The surface this nanobody covers on its target, a D-alanyl carrier protein from Bacillaceae, is mostly helical, with exposed hydrophobic side chains bordered by acidic and polar ones. The structures and outcomes here are all computed rather than measured, so any effect on binding is a prediction that may be mistaken.

Target sequence: MEKQDIINLLAEICQDDVVKEDPNIDLFETGLLDSFGTINFLVEVDERFGINIPITEFNREEWNTPNNIAEKLAEHQ

Starting nanobody: QVQLQESGGGLVQPGGSLRLSCAASGRIPSNRYMSWFRQAPGKEREFVAVAIRIFGIRFYADSVQGRFTVSRDDAKNTVYLQMNSLKPEDTAVYYCAINWYAGRASSAEYWGQGTQVTVSA

Here is the predicted structure of the unmutated complex.
């Protein structure tokens, strides 16, 4: 699982390529990601990469940008 | 191909209860959802509820939170919607869908025929 794979998936979930252009954009403050988007993202991460993140571990303060999300997922490899 | 069949709709007084069922033919992948949507006259279909199998959690639209309960029976490939404390504003055709993005009607790959729920004095 590469960082770019995570960014590409986030762009799919958010339906906006700005996620690829600015991987430090705050996904929640901008409204690009919400509770449903988060659930759908974690489901796809498990399906595509085999990484299971408990929903209780995910939080908007730490998992707020594409770069931060990719770093958090790398810690679970 | 998946087919969906809703049942359990009807006419009920305000404050009443109904239980909807949706049976699916065929297997549903882990990254697909069986979700409930509804469409009131003159409005677009809106999300109602989903039970997410992988996490064992349930999501509800704000308008039904605390009144509706979604559940699933994986052995029967069936999802249920228990609707309590029904209000006239809950009047709609209720649809079961298989969708790839939980909470998004535009992601629905399959729709049932719908079941009418009418809440009237």
């Amino acid at each position: 699982m590469e960082k770019q794979d995570i960014i590409n998936l986030l762009a799919e979930i958010c339906q906006d390529d700005v996620v690829k252009e600015d991987p430090n954009i705050d996904l929640f403050e901008t409204g690009l990601l919400d509770s449903f988007g988060t659930i759908n993202f974690l489901v796809e991460v498990d399906e595509r990469f085999g990484i299971n993140i408990p929903i209780t571990e995910f939080n908007r303060e730490e998992w707020n940008t594409p770069n931060n999300i990719a770093e958090k997922l790398a810690e679970h490899q | 191909q998946v087919q969906l069949q809703e049942s359990g709709g009807g006419l009920v007084q305000p404050g009443g209860s109904l239980r909807l069922s949706c049976a699916a033919s065929g297997r549903i992948p882990s990254n697909r959802y069986m979700s409930w949507f509804r469409q009131a006259p003159g409005k677009e279909r809106e999300f109602v509820a989903v039970a997410i199998r992988i996490f064992g959690i349930r999501f509800y639209a704000d308008s039904v939170q605390g009144r509706f309960t979604v559940s699933r029976d994986d052995a029967k490939n069936t999802v249920y919607l228990q609707m309590n404390s029904l209000k006239p504003e809950d009047t709609a055709v209720y649809y079961c869908a298989i969708n790839w993005y939980a909470g998004r009607a535009s992601s629905a790959e399959y729709w049932g025929q719908g079941t009418q729920v009418t809440v009237s004095a």

Numbering runs sequentially along each chain, without an antibody scheme. At the start, the binder's Phe47, Ile52, Phe55 and Phe59 cover a hydrophobic patch formed by target Phe36, Ile39, Leu42 and Val43. CDR1 hydrogen-bonds to target Asn40, Glu44 and Glu47, while CDR3 reaches across to target Ile13 and Gln15. Every mutation is in the binder, and each round builds on and is compared with the best design so far.

## Round 1: positions 33 and 52

Tyr33Val + Ile52Asn scores below the starting design and is dropped. Tyr33 in CDR1 had hydrogen-bonded to target Asn40 and rested against Val43, while Ile52 in CDR2 lay on target Ile39. The mutant cannot be placed reliably, so its contacts are unknown. Shrinking one side chain and making the other polar plausibly removes too much hydrophobic cover.

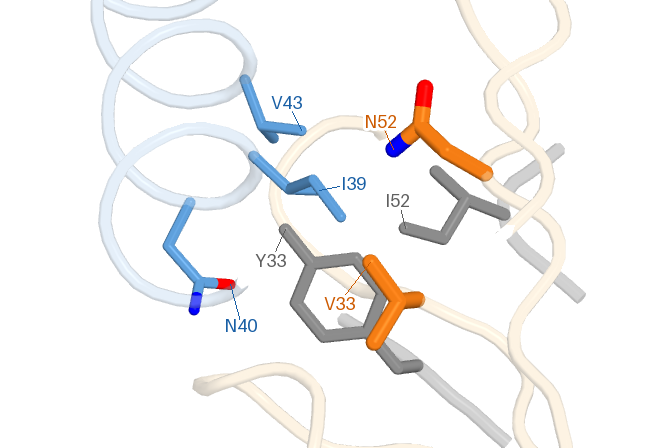
Tyr33Val + Ile52Asn near target Ile39, Asn40 and Val43, with old side chains in gray, new ones in orange and target residues in blue. Throughout, dashed lines are the polar contacts of just the one model drawn; the discussion ignores those that don't recur across predictions.

## Round 2: positions 101 and 103

Tyr101Leu + Gly103Asp, both in CDR3, ranks about level with the start and is not kept. Leucine still touches target Ile13 and Asn40 and adds Gln15, but loses tyrosine's contacts with Phe36 and Gly37. Asp103 settles against target Phe36, though close to the like-charged Asp34. Gains and losses may simply cancel.

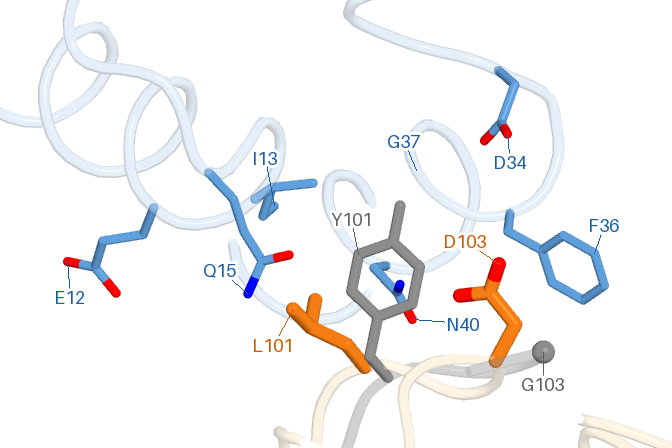
Tyr101Leu + Gly103Asp with target Ile13, Gln15, Asp34, Phe36 and Asn40.

## Round 3: position 101

Tyr101Phe leaves the modelled interface about as good as before, and tyrosine stays. The ring still lies against target Ile13, Phe36 and Asn40. Removing the hydroxyl removes the hydrogen bond to the target's Gly37 backbone, which therefore seems to be worth little.

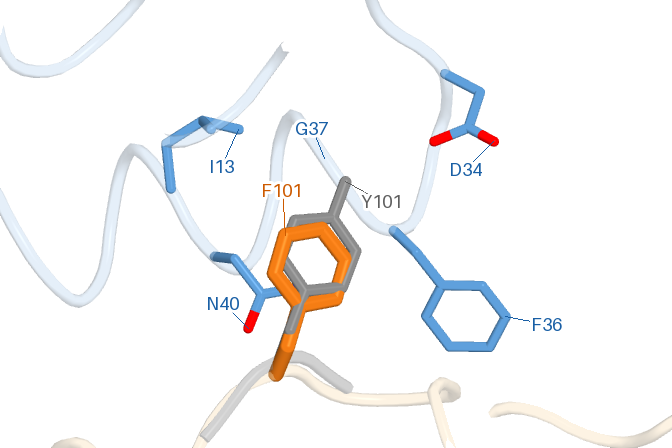
Tyr101Phe with target Ile13, Phe36, Gly37 and Asn40.

## Round 4: position 100

With Trp100Arg the design ranks higher, and the mutation is carried forward. This CDR3 tryptophan only grazed target Asn40, whereas arginine forms a salt bridge with target Glu44, apparently outweighing the positive charge of nearby Arg48.

The neighbors adjust too. Binder Tyr101 trades its hydrogen bond to target Gly37 for one to Glu12, and binder Arg104 gains one to the target's Ile13 backbone, while binder Tyr33 loses its bond to Asn40.

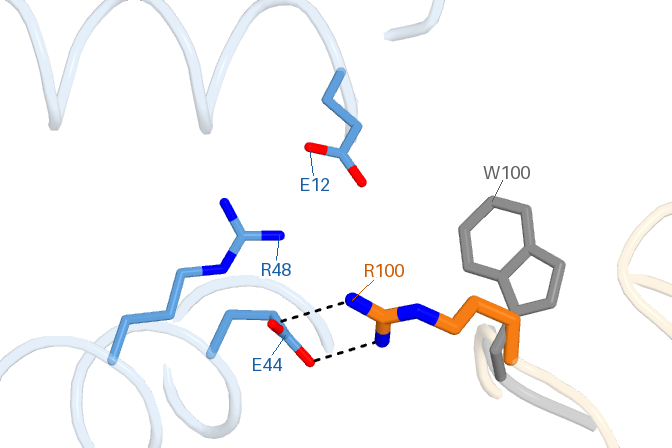
Trp100Arg with target Glu12, Glu44 and Arg48.

## Round 5: positions 52 and 55

The calculation disfavors Ile52Phe + Phe55Ile, so both are discarded. Phe52 touches target Ile39 just as isoleucine did. Phe55, however, had spanned target Ile39, Leu42, Val43 and Ile55, and its shorter replacement holds none of them. That lost reach is the likelier cause, although the mutations are not tested apart.

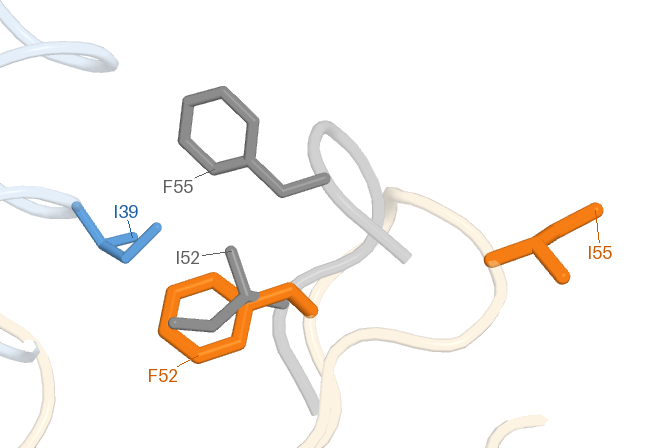
Ile52Phe + Phe55Ile beside target Ile39, with the old binder laid onto the new pose.

## Round 6: position 50

Val50Ala ranks lower and is set aside. This CDR2 valine sat against target Phe36, which alanine no longer reaches, and binder Ile52 also slips off target Ile39. A new salt bridge from binder Arg32 to target Glu47 and a restored hydrogen bond from Tyr33 to target Asn40 apparently cannot make up for the looser packing.

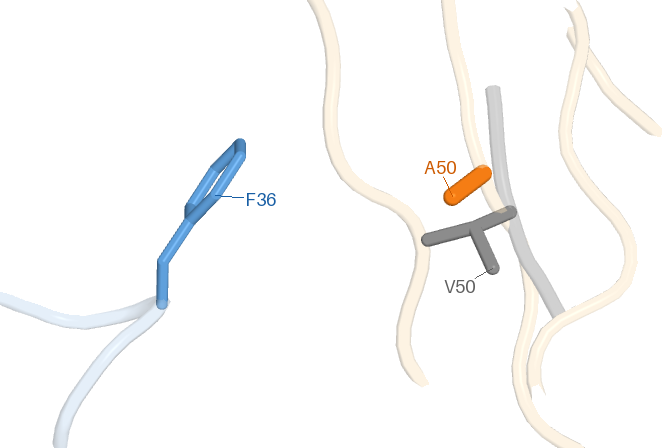
Val50Ala beside target Phe36.

## Round 7: positions 55 and 106

The modelled interface improves with Phe55Tyr + Ser106Glu, and both stay in. Tyrosine keeps the ring against target Leu42 and Ile55, gives up Ile39 and Val43, and adds a hydrogen bond to the target's Ile53 backbone. Its hydroxyl seems well suited to this spot where hydrophobic surface meets a loop. Glu106 in CDR3 only brushes target Gln15, but its contribution cannot be separated out.

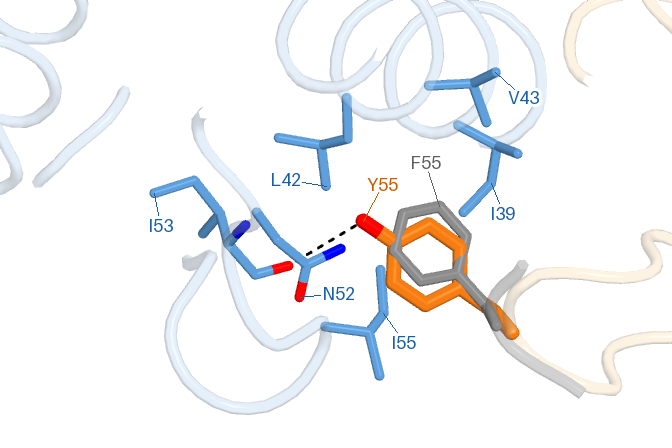
Phe55Tyr with target Ile39, Leu42, Val43, Ile53 and Ile55.

## Round 8: positions 31 and 55

Asn31His + Tyr55His scores far below the best design so far and is rejected. The smaller, more polar ring at 55 loses both the hydrophobic packing and the backbone bond, barely reaching target Asn52 and Ile53. In CDR1, His31 hydrogen-bonds to target Glu47 instead of Glu44, and binder Ser30 loses its own bond to Glu47. Either change could be responsible.

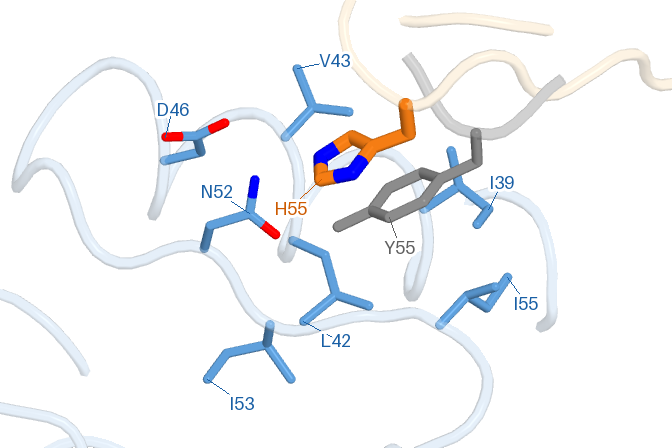
Tyr55His with target Leu42, Asn52, Ile53 and Ile55.

## Round 9: positions 52 and 102

Ile52Thr + Ala102Ile is favored by the calculation and joins the design. Ile102 keeps alanine's contact with target Phe36 and its backbone hydrogen bond to Asn40, and now also packs against Ile39 and Asn40. Thr52 largely withdraws from target Ile39, while binder Ile57 moves onto it and Val50 leaves target Phe36. The larger CDR3 side chain may be taking over part of the patch from CDR2.

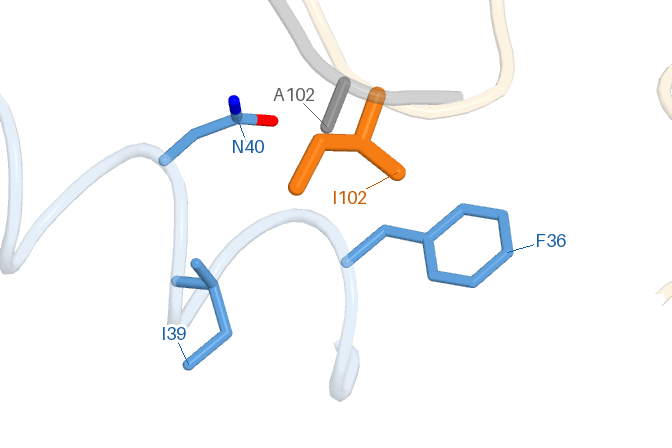
Ala102Ile with target Phe36, Ile39 and Asn40.

## Round 10: positions 33 and 54

Tyr33Phe + Ile54Leu scores above the best design so far and replaces it. Tyr33 had been only loosely in touch with the target, whereas phenylalanine rests on target Val43. Leu54 in CDR2 keeps its own contact with Val43 and extends to target Asp46, though binder Tyr55 lets go of Val43. A better nonpolar fit around this valine is a reasonable explanation for the pair's gain.

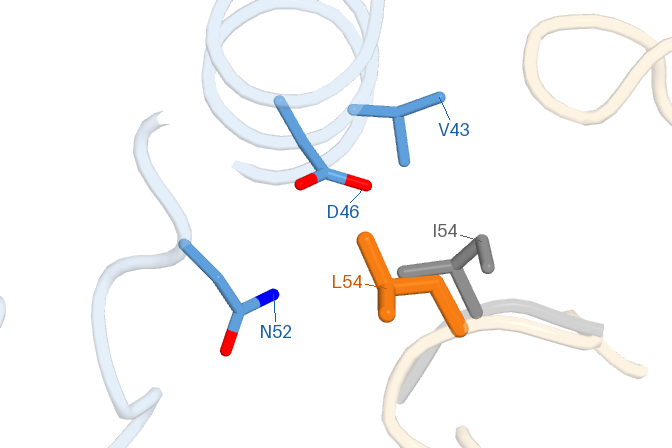
Ile54Leu with target Val43, Asp46 and Asn52.

## Round 11: positions 52 and 101

After Thr52Arg + Tyr101Glu the modelled interface deteriorates sharply, and neither is kept. No trustworthy pose emerges, so only the old contacts offer clues. Tyr101 lay against target Glu12, Ile13, Asn40 and Glu44, so a glutamate there would face two like charges. Arg52 would bring a bulky, charged group next to the hydrophobic target Ile39.

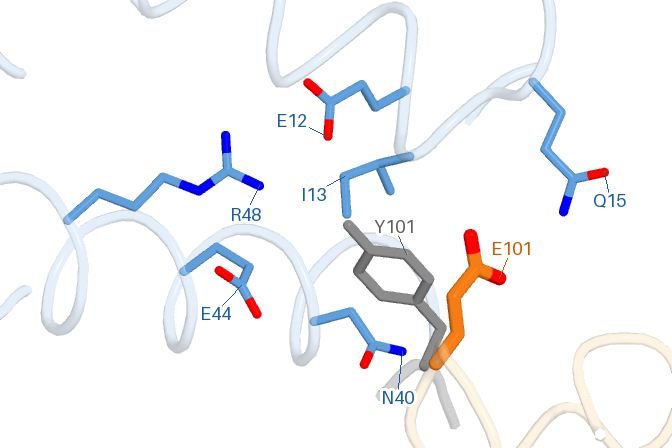
Tyr101Glu with target Glu12, Ile13, Asn40 and Glu44.

## Round 12: positions 55 and 101

Tyr55Gly + Tyr101Phe ranks much lower and is abandoned. Glycine gives up all of tyrosine's contacts with target Leu42, Ile53 and Ile55. Phe101 retains only target Asn40 and has no hydroxyl to offer Glu12. Tyr101Phe was neutral in round 3, which casts suspicion on Gly55, but that test came before the bond to Glu12 existed.

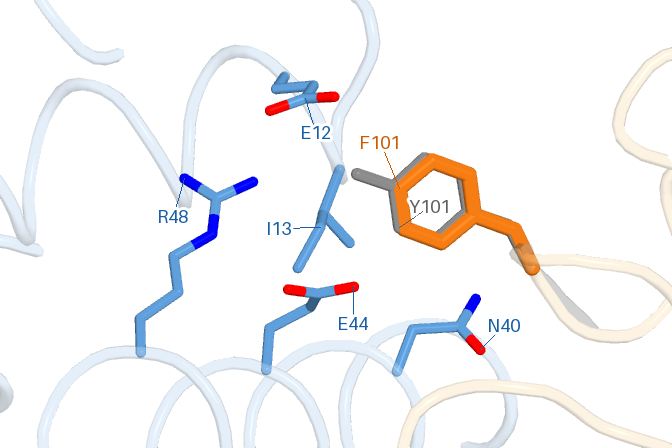
Tyr101Phe with target Glu12, Ile13, Asn40 and Glu44.

## Round 13: position 101

Tyr101Gly is disfavored by the calculation, so tyrosine remains. Glycine hardly touches target Asn40 and leaves Glu12, Ile13 and Glu44 altogether. Binder Arg100 also loses its salt bridge to target Glu44, and Arg104 its bond to the target's Ile13 backbone. Since leucine and phenylalanine were tolerated earlier, bulk here probably helps hold CDR3 in position.

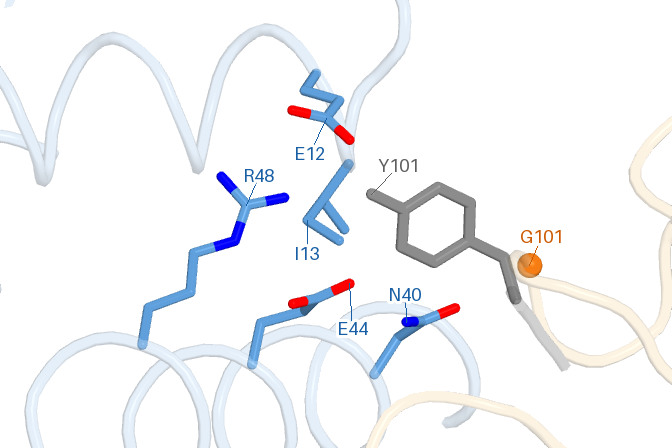
Tyr101Gly with target Glu12, Ile13, Asn40 and Glu44.

## Round 14: positions 30 and 55

Ser30Gln + Tyr55Glu scores well below the best design so far, a large drop that rules out the pair. The longer Gln30 fails to keep serine's hydrogen bond to target Glu47. Glu55 merely skims target Ile55, losing Leu42 and the Ile53 backbone bond. A carboxylate likely fits poorly here, being neither hydrophobic nor a hydrogen-bond donor.

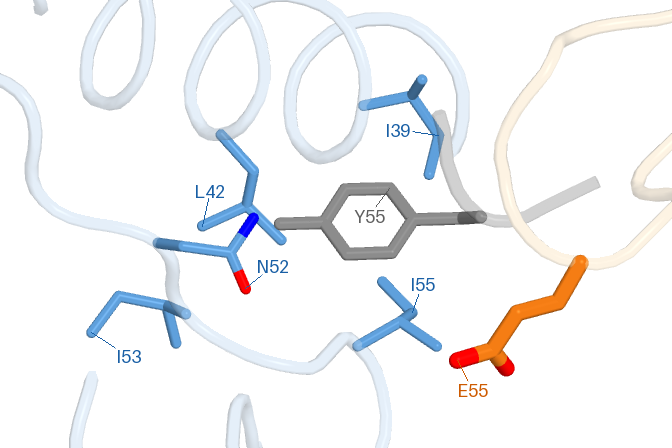
Tyr55Glu with target Leu42, Ile53 and Ile55.

## Round 15: position 104

The modelled interface deteriorates with Arg104Asp, and arginine is retained. This CDR3 residue had lain along target Gln15 and hydrogen-bonded to the target's Ile13 backbone. Aspartate makes only glancing contact with Gln15. It is presumably too short, and its negative charge is unlikely to help on an acidic target.

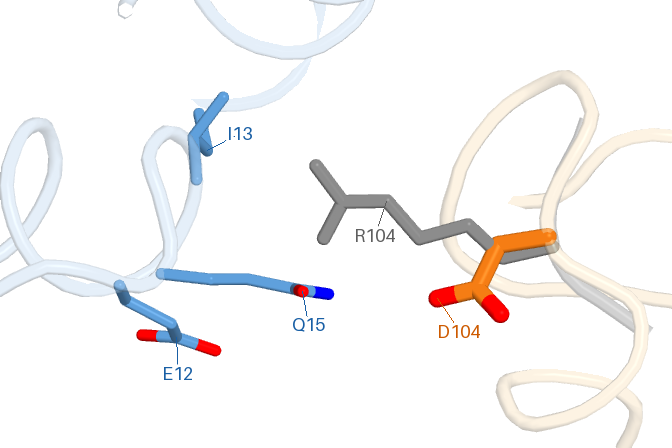
Arg104Asp with target Glu12, Ile13 and Gln15.

## Round 16: positions 31 and 55

Asn31Arg + Tyr55Phe ranks far lower and is not adopted. Arg31 touches target Glu47 without forming a salt bridge, and both Asn31's hydrogen bond to target Glu44 and Ser30's to Glu47 disappear. Phe55 shifts from target Leu42 and Ile55 to Ile39 and Val43, losing the Ile53 backbone bond. Phenylalanine served here in the early designs, so the disruption in CDR1 may well share the blame.

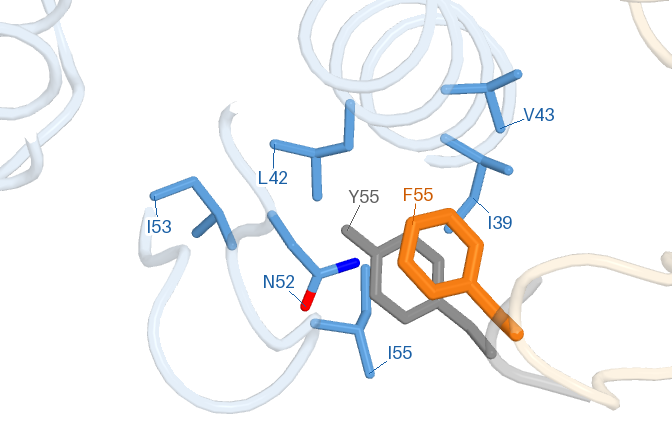
Tyr55Phe with target Ile39, Leu42, Val43, Ile53 and Ile55.

## The resulting design

The best design overall comes from round 10 and carries Tyr33Phe + Ile52Thr + Ile54Leu + Phe55Tyr + Trp100Arg + Ala102Ile + Ser106Glu. It ranks far higher than the start, and its interface is predicted with confidence.

Final nanobody: QVQLQESGGGLVQPGGSLRLSCAASGRIPSNRFMSWFRQAPGKEREFVAVATRLYGIRFYADSVQGRFTVSRDDAKNTVYLQMNSLKPEDTAVYYCAINRYIGRAESAEYWGQGTQVTVSA

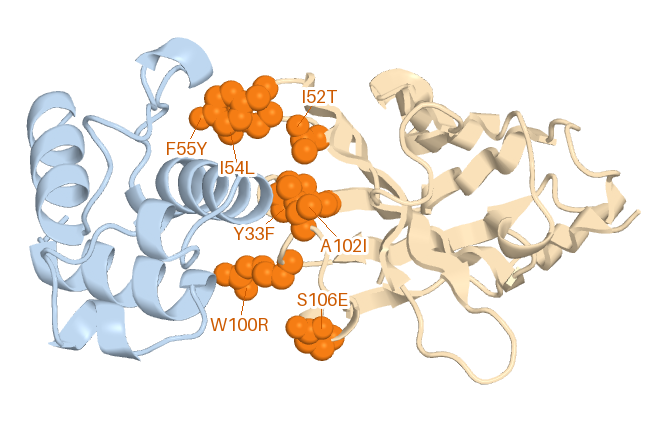
The final complex, with the target in pale blue, the binder in pale orange and the side chains that differ from the start as orange spheres.

## What this target wants

The predictions favor nonpolar cover over target Phe36, Ile39 and Val43, supplied by binder Phe33, Phe47, Leu54, Ile57, Phe59 and Ile102. At binder position 55 they favor tyrosine, whose ring meets target Leu42 and Ile55 while it hydrogen-bonds to the Ile53 backbone. Every move away from it ranks far lower, though always alongside a second mutation.

Around that patch, the calculation prefers side chains that complement the target's acids and exposed backbone. Binder Arg100 pairs with target Glu44, Arg104 reaches the Ile13 backbone, and the bulky Tyr101 covers Ile13 while bonding to Glu12. Short polar residues, Ser30 and Asn31, suit target Glu47 and Glu44.

The changes to avoid, on these predictions, are stripping bulk from binder positions 55 or 101, trimming Val50 while it packs against the target, and placing an acid at 104 or, judging from paired mutations, at 55 or 101. Larger side chains at 30 and 31 also appear only in lower-ranking designs, even arginine, so a positive charge seems to help only where it can reach a partner without displacing existing bonds.